Researcher: This site is rich in methionine and phenylalanine, with a few charged residues among them. How does a nanobody cover such a greasy surface while satisfying its polar groups? The target is a nuclear transport factor 2 family protein from a Gammaproteobacteria bacterium.

Target sequence: MSRTSDIAEVRSIIEKYIQGSGTGDAELLRSIFHKDAVMMGAMGDDSMEGTPEPFFKMVDDAPPLLDSGADYLAEIVDIQVFGKAAIATLSEEGFFGMGFVDSFHLLNTDGEWKITSKVFNRD

Starting nanobody: EVKLVESGGGLVQPGGSLRLSCAASGSTSSIYVMGWYRQTPGKQRDLVADIYLDGATNYGDSVKGRFTISRDNTKNTVYLQMNSLKPEDTAVYYCYGQKMYGKEYWGQGTQVTVSS

A model of the two together, with the target as the first chain:
Amino acid sequence: MSRTSDIAEVRSIIEKYIQGSGTGDAELLRSIFHKDAVMMGAMGDDSMEGTPEPFFKMVDDAPPLLDSGADYLAEIVDIQVFGKAAIATLSEEGFFGMGFVDSFHLLNTDGEWKITSKVFNRD
Amino acid sequence: EVKLVESGGGLVQPGGSLRLSCAASGSTSSIYVMGWYRQTPGKQRDLVADIYLDGATNYGDSVKGRFTISRDNTKNTVYLQMNSLKPEDTAVYYCYGQKMYGKEYWGQGTQVTVSS
């Protein structure tokens, strides 16, 4: 696989993250995260330290953002591929009325890219 | 910590109305959803209604069209307008708040009794 093809594949994973977040598709989100993924972040004085499962549940329980008229917007800021590993950065606005900058690590196992970690900061 | 204080419960006749309030205080900045659950003795708490920070709402099937949840961001307060009350709405109503990726918080509960 070429580096350009790998960048396109990683971009596709992050686009599924954006789609799942906006449409309330927790199963799509589960499909792009590694089974052992970690998720950590800062929200002012609060923090998250754990797995993505609370994120999936929140997306599953809430009305879909795009159905409720929310102005959910996201921009992929950067993607870098290092063989079978990758990093990506995403800027989000309007996620339940909040903004985030997300950093992702990804791993390719047997030809399949999955998110292995997300570290975020709430604006 | 977050403190949730409910008010507005009481005794009302079938077909009547009540308005519940829940005020949140403390470290509330990451609370992304607030609302009410209700419980009868021996049963699990059931969702009545909740409202998200962006204004989106959910309602339990048995209260759709009769109850309306709203919020006042300037007071960190959510309201539940309960119209067309029925005897089956009799329960303890608990205010609920959830921090994003964090703890859930519960009020002490307020009794609503619908009876002639």
């Amino acid at each position: 696989m070429s580096r350009t093809s790998d960048i396109a594949e990683v971009r596709s994973i992050i686009e599924k993250y954006i789609q799942g977040s906006g449409t309330g598709d927790a199963e799509l989100l589960r499909s792009i995260f590694h089974k052992d993924a970690v998720m950590m972040g800062a929200m002012g004085d609060d923090s998250m330290e754990g797995t993505p499962e609370p994120f999936f549940k929140m997306v599953d329980d809430a009305p879909p953002l795009l159905d409720s008229g929310a102005d959910y917007l996201a921009e992929i800021v950067d993607i870098q591929v290092f063989g079978k590993a990758a990093i990506a950065t995403l800027s989000e606005e309007g996620f339940f009325g909040m903004g985030f900058v997300d950093s992702f690590h990804l791993l390719n196992t047997d030809g399949e890219w999955k998110i292995t970690s997300k570290v975020f900061n709430r604006d | 910590e977050v403190k949730l204080v409910e008010s507005g419960g009481g005794l009302v006749q079938p077909g009547g109305s009540l308005r519940l309030s829940c005020a949140a205080s403390g470290s509330t900045s990451s609370i992304y959803v607030m609302g009410w659950y209700r419980q009868t003795p021996g049963k699990q708490r059931d969702l009545v209604a909740d409202i998200y920070l962006d204004g989106a709402t959910n309602y339990g099937d048995s209260v759709k069209g009769r109850f309306t949840i709203s919020r006042d961001n300037t007071k960190n307060t959510v309201y539940l307008q309960m119209n067309s009350l029925k005897p089956e709405d009799t329960a303890v109503y608990y205010c609920y708040g959830q921090k994003m990726y964090g703890k859930e918080y519960w009020g002490q509960g307020t009794q609503v009794t619908v009876s002639s």

Modeller: Every structure and outcome here is a prediction, with no binding measurements behind it. Numbering is sequential along each chain, not by an antibody scheme. We compare each mutant with the baseline, the best design so far.

Researcher: Take Y32D with Y101R. In CDR1, Y32 rests on the target's M58. In CDR3, Y101 lies among the target's M39, M43, M48, P54, F55, M58 and F120.

Modeller: That mutant is far inferior by the score and has no reliable pose. Putting charges against nonpolar side chains is probably costly, though the pair cannot apportion blame.

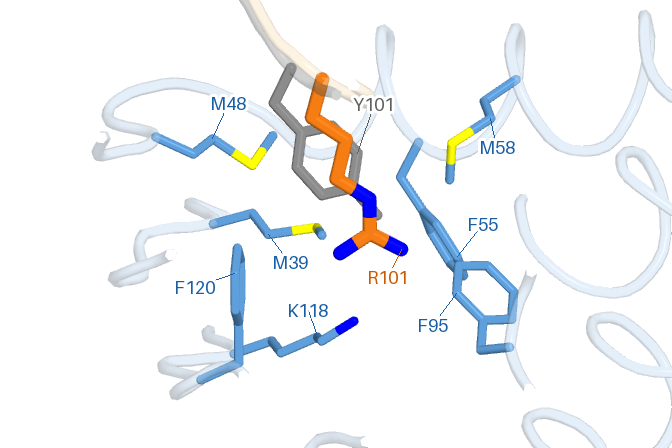
Y101R overlaid on the baseline pose near target M39, M48, F55 and F120, with the old side chain gray, the new one orange and target residues blue. The close-ups each come from a single predicted structure, whose polar contacts are dashed; some don't hold up in repeat predictions, and the text doesn't count them.

Researcher: What about Y101F, which keeps the ring in that hydrophobic cluster and removes the hydroxyl?

Modeller: It is predicted to bind worse. Phenylalanine touches the same residues, and the binder's S30 gains packing against target D46, so the contacts do not explain the loss.

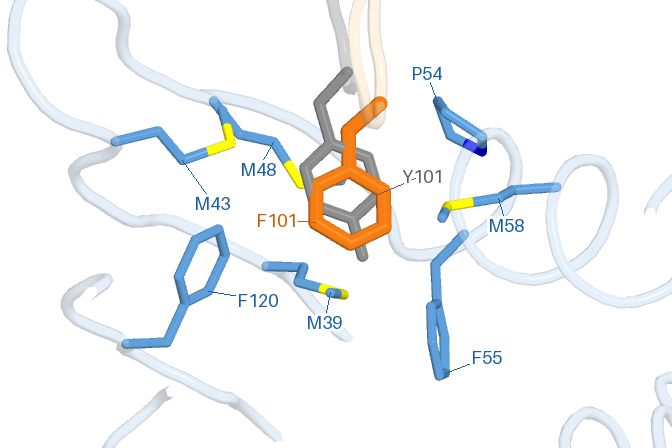
Y101F among target M39, M43, M48, F55 and F120.

Researcher: And Y101R alone, in the same cluster?

Modeller: Far inferior by the score. Arginine forms a salt bridge with target D46 and keeps M48, but leaves the rest of the cluster, while the binder's M100 loses target F95. The ion pair apparently cannot repay the disruption.

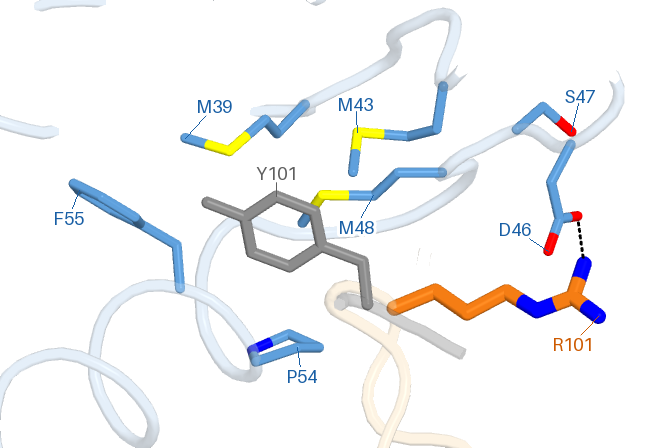
Y101R with target M43, D46 and M48.

Researcher: Next is Y32R with Y52K. Y32 touches target M58, and Y52, in CDR2, lies against the target's loop residues A62, P63 and F96.

Modeller: Predicted binding is much worse, and no trustworthy pose emerges. Both mutations replace a flat ring with a flexible cation at a nonpolar surface, so either could be responsible.

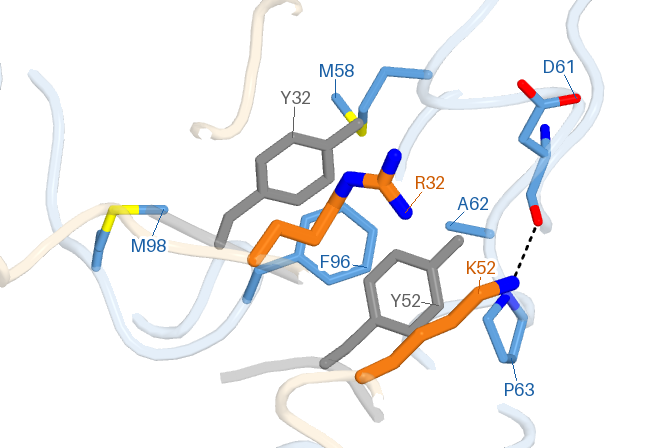
Y52K and Y32R near target M58, A62, P63 and F96.

Researcher: How does M100L fare? This CDR3 methionine nestles among the target's M43, M58, F95, M98 and F100.

Modeller: The score is essentially unchanged, so the baseline stays. Leucine keeps those neighbors except F95. The binder's Y32 gains target M98, while Y101 loses target M43. A similarly sized hydrophobic side chain seems able to do the same job.

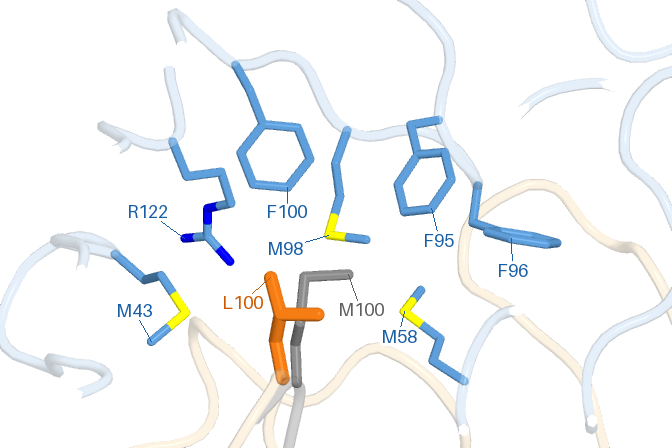
M100L among target M43, M58, F95, M98 and F100.

Researcher: Consider S30T with L53R. S30 in CDR1 hydrogen-bonds to target D46, and L53 in CDR2 leans on target M98.

Modeller: This mutant is superior by the score and becomes the baseline. Threonine keeps the hydrogen bond and adds packing on target M43 and D46. Arginine lies along F96 and M98, although its charge is close to the target's R122. The added packing may outweigh that repulsion, but neither mutation can be credited alone.

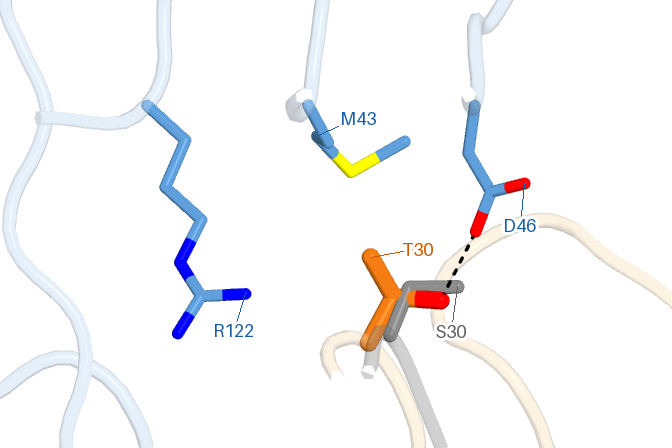
S30T beside target M43, D46 and R122.

Researcher: Then R53P, replacing the arginine that lies on target F96 and M98 near R122?

Modeller: It is predicted to bind worse. Proline only grazes F96. The binder's S29 loses its backbone hydrogen bond to target R122, and T30 loses target M43, despite some gains elsewhere. Proline's short reach and constrained backbone probably cost more than removing the like charge saves.

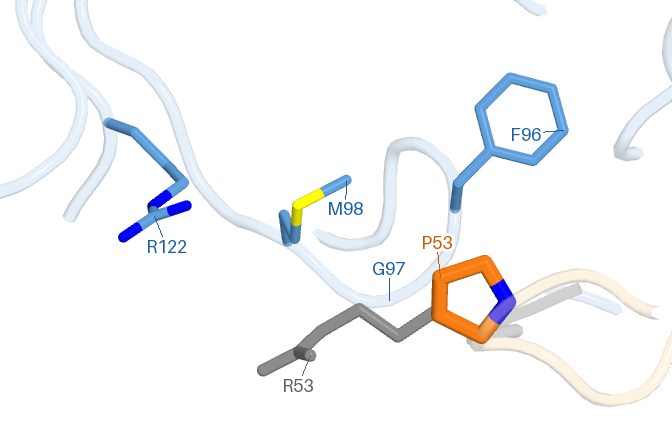
R53P near target F96, G97, M98 and R122.

Researcher: What of Y52S with M100R? Y52 covers target A62, P63 and F96, and M100 sits in its methionine and phenylalanine pocket, now also touching F96.

Modeller: By the score it is far inferior, with no dependable pose. Serine gives up most of tyrosine's surface, and arginine brings charge to a greasy pocket. Either is a plausible cause.

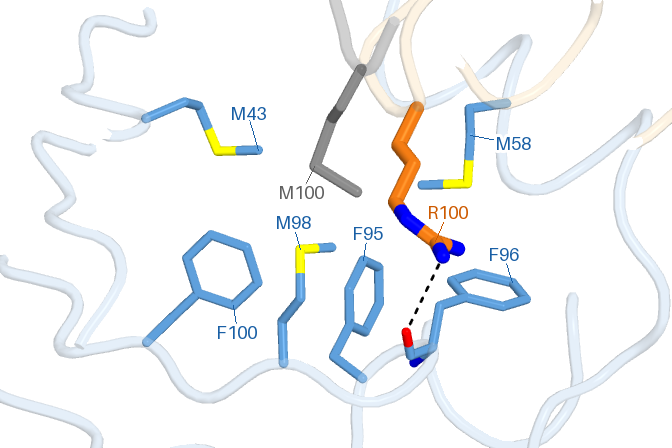
M100R with target M43, M58, F95, F96, M98 and F100.

Researcher: Now D54T with Y101T. D54 in CDR2 touches target F96, and Y101 occupies the cluster around target M48 and F55.

Modeller: The mutant is about level by the score and is not carried forward. T54 keeps F96, but T101 merely brushes target M43, S47, M48 and P54. The contacts do not explain why so much lost packing is tolerated. D54T might compensate, or the ring may matter less than it appears to.

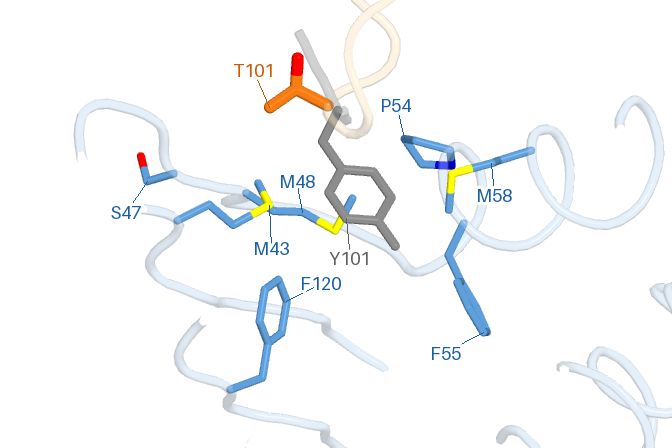
Y101T near target M43, S47, M48 and P54.

Researcher: And Y32R with Y101P? Y32 now touches target M58 and F96, while the baseline still has Y101 in its cluster.

Modeller: That is predicted to bind far worse, and its placement is uncertain. Arginine may suit those nonpolar neighbors poorly, or proline may distort CDR3.

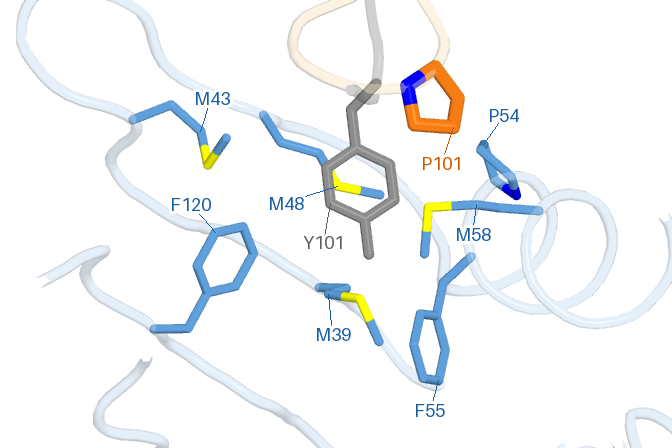
Y101P with target M39, M43, M48, F55 and F120.

Researcher: Suppose we take Y52L with N58L. Y52 lies on target A62, P63 and F96, and the binder's N58, also in CDR2, touches P63.

Modeller: The result is far inferior by the score. L52 meets target L65 and F96, and L58 meets P64 and L65. The binder's R53 and D54 lose F96, and A56 moves from P63 to S68. CDR2 seems to slide out of position, so hydrophobicity alone appears insufficient.

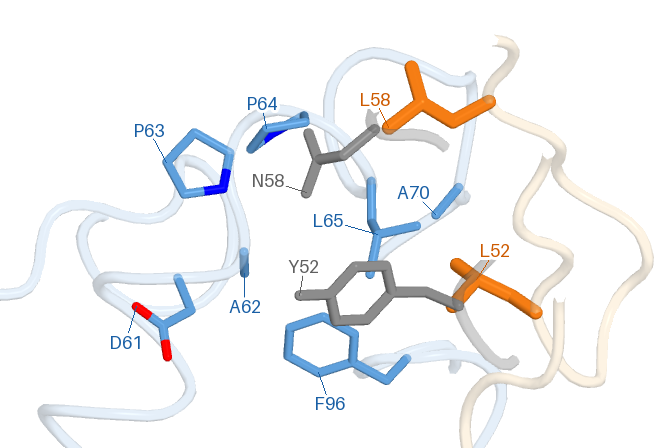
Y52L and N58L near target P63, P64, L65 and F96.

Researcher: What does N58K do on its own, at that contact with target P63?

Modeller: It is predicted to bind better and becomes the baseline. Lysine keeps P63 and hydrogen-bonds to the backbone of target D61. The starting asparagine makes that bond too, but it is absent after S30T and L53R. Lysine's longer reach may make it easier to form.

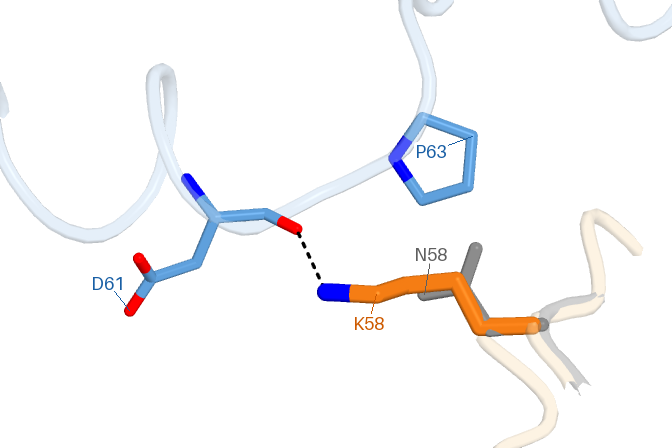
N58K beside target D61 and P63.

Researcher: How about R53H? The arginine now runs along target F96, G97 and M98, still close to R122.

Modeller: It is inferior by the score. Histidine keeps F96 and G97 but loses M98, and the binder's T30 loses its packing on target D46. Proline also misses M98, which suggests that reach matters here.

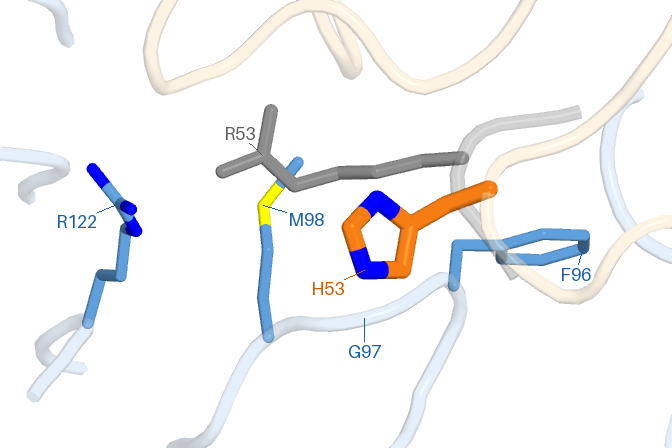
R53H with target F96, G97, M98 and R122.

Researcher: And Y52M alone, at the patch formed by target A62, P63 and F96?

Modeller: Predicted binding is far worse. Methionine retains A62 and P63 but loses F96, as does the binder's D54. This isolates position 52, and suggests that tyrosine's broad ring spans the two target loops in a way a flexible chain does not.

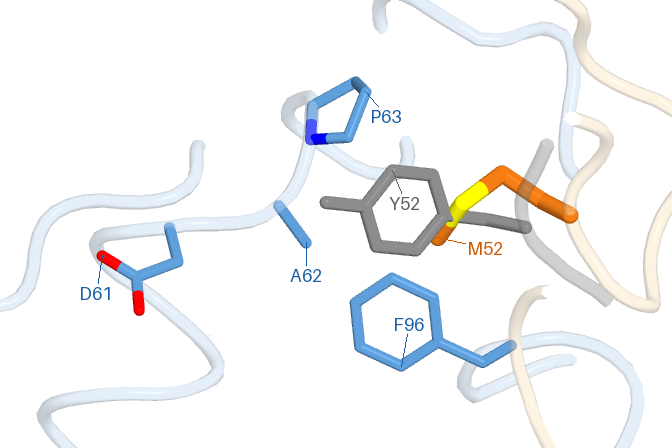
Y52M near target A62, P63 and F96.

Researcher: What about M100W, in the pocket lined by target M43, M58, F95, F96, M98 and F100?

Modeller: Far inferior by the score. Tryptophan gains F55 but loses F96 and M98. Elsewhere, the binder's Y32 loses target F96, R53 loses G97 and Y101 loses M39. Since leucine is tolerated, the likely problem is a bulky, rigid ring unsettling its neighbors.

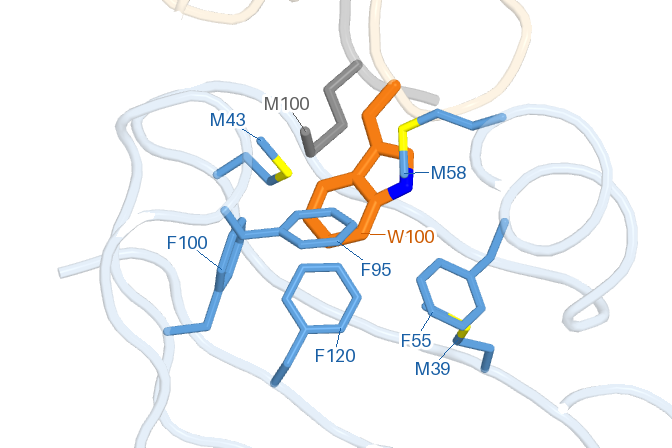
M100W among target M43, F55, M58, F95 and F100.

Researcher: Take S29Q with Y52H. S29 in CDR1 makes a backbone hydrogen bond to target R122, and Y52 bridges A62, P63 and F96.

Modeller: The mutant is predicted to bind much worse, without a credible pose. A smaller, more polar ring may fail to span that patch, though glutamine could contribute too.

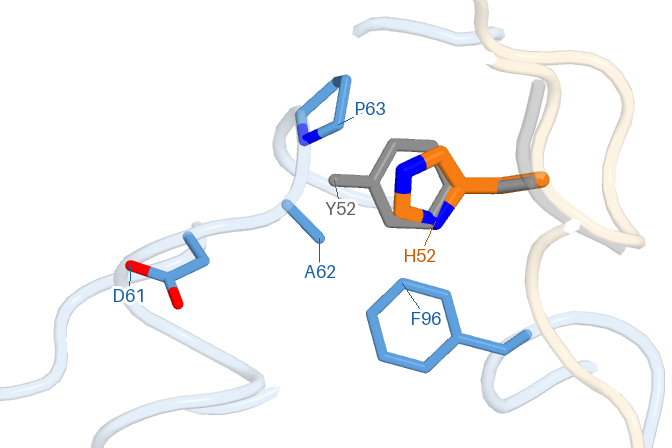
Y52H near target D61, A62, P63 and F96.

Researcher: And Y52N with Y101V, changing the tyrosine on target P63 and F96 along with the one by M48 and F55?

Modeller: It is far inferior by the score, and the pose is unresolved. Y52N is a reasonable suspect, given Y52M and the tolerated mutant with a small residue at 101, but the effects are not separated.

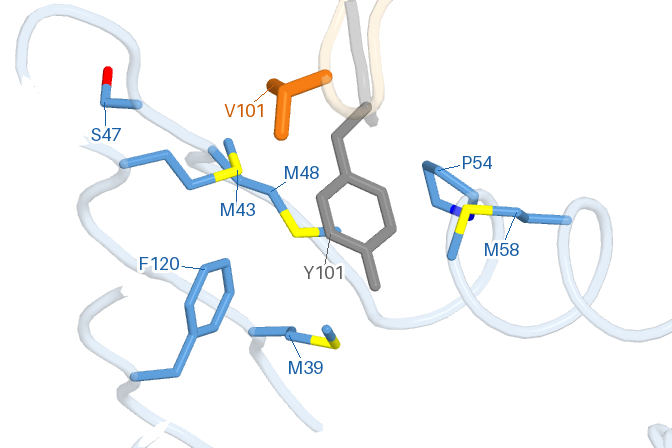
Y101V overlaid on the baseline pose near target M39, M43, M48 and F120.

Researcher: What happens with D54N and A56G in CDR2? D54 now hydrogen-bonds to target S68 and touches F96, and A56 rests on P63.

Modeller: This mutant is superior by the score and is carried forward. N54 keeps F96 without the S68 bond, and G56 only skims P63 and S68, so contacts do not explain the gain. Removing a charge beside F96 or freeing the loop's backbone might help, but neither is isolated.

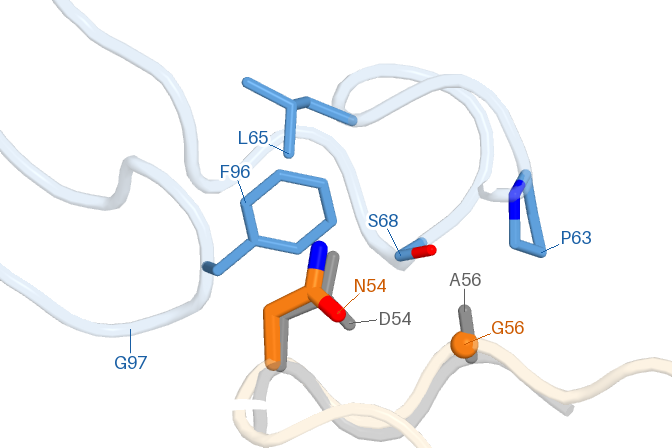
D54N and A56G near target P63, S68 and F96.

Researcher: Which design is best overall, and what does this target want?

Modeller: The one carrying S30T, L53R, D54N, A56G and N58K. It is predicted to bind far better than the start, with a confidently modelled interface.

Final nanobody: EVKLVESGGGLVQPGGSLRLSCAASGSTSTIYVMGWYRQTPGKQRDLVADIYRNGGTKYGDSVKGRFTISRDNTKNTVYLQMNSLKPEDTAVYYCYGQKMYGKEYWGQGTQVTVSS

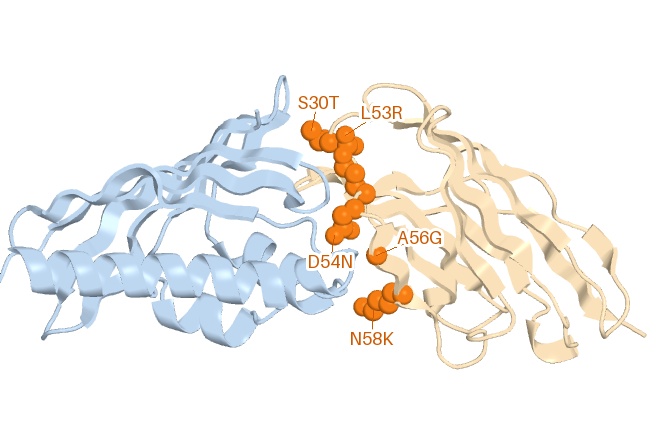
The final complex, with the target pale blue, the binder pale orange and side chains that differ from the start as orange spheres.

Modeller: The predictions favor keeping the hydrophobic center and tuning its edges. On the binder, they favor tyrosine at 52 across target A62, P63 and F96, and a medium-sized hydrophobic residue, methionine or leucine, at 100. Tyrosine at 101 is preferred to phenylalanine or arginine, although threonine is tolerated alongside D54T. Y32 stays on target M58 and F96, but is never changed alone.

At the edges, they favor lysine at 58 reaching the backbone of target D61, and a long side chain at 53 reaching target M98. T30 with R53, and N54 with G56, are supported as pairs. The binder's S29 keeps its backbone bond to target R122, and K99 its salt bridge to D46. The predictions argue against replacing Y52, crowding position 100 with tryptophan, putting proline or histidine at 53, or introducing charge into the hydrophobic center.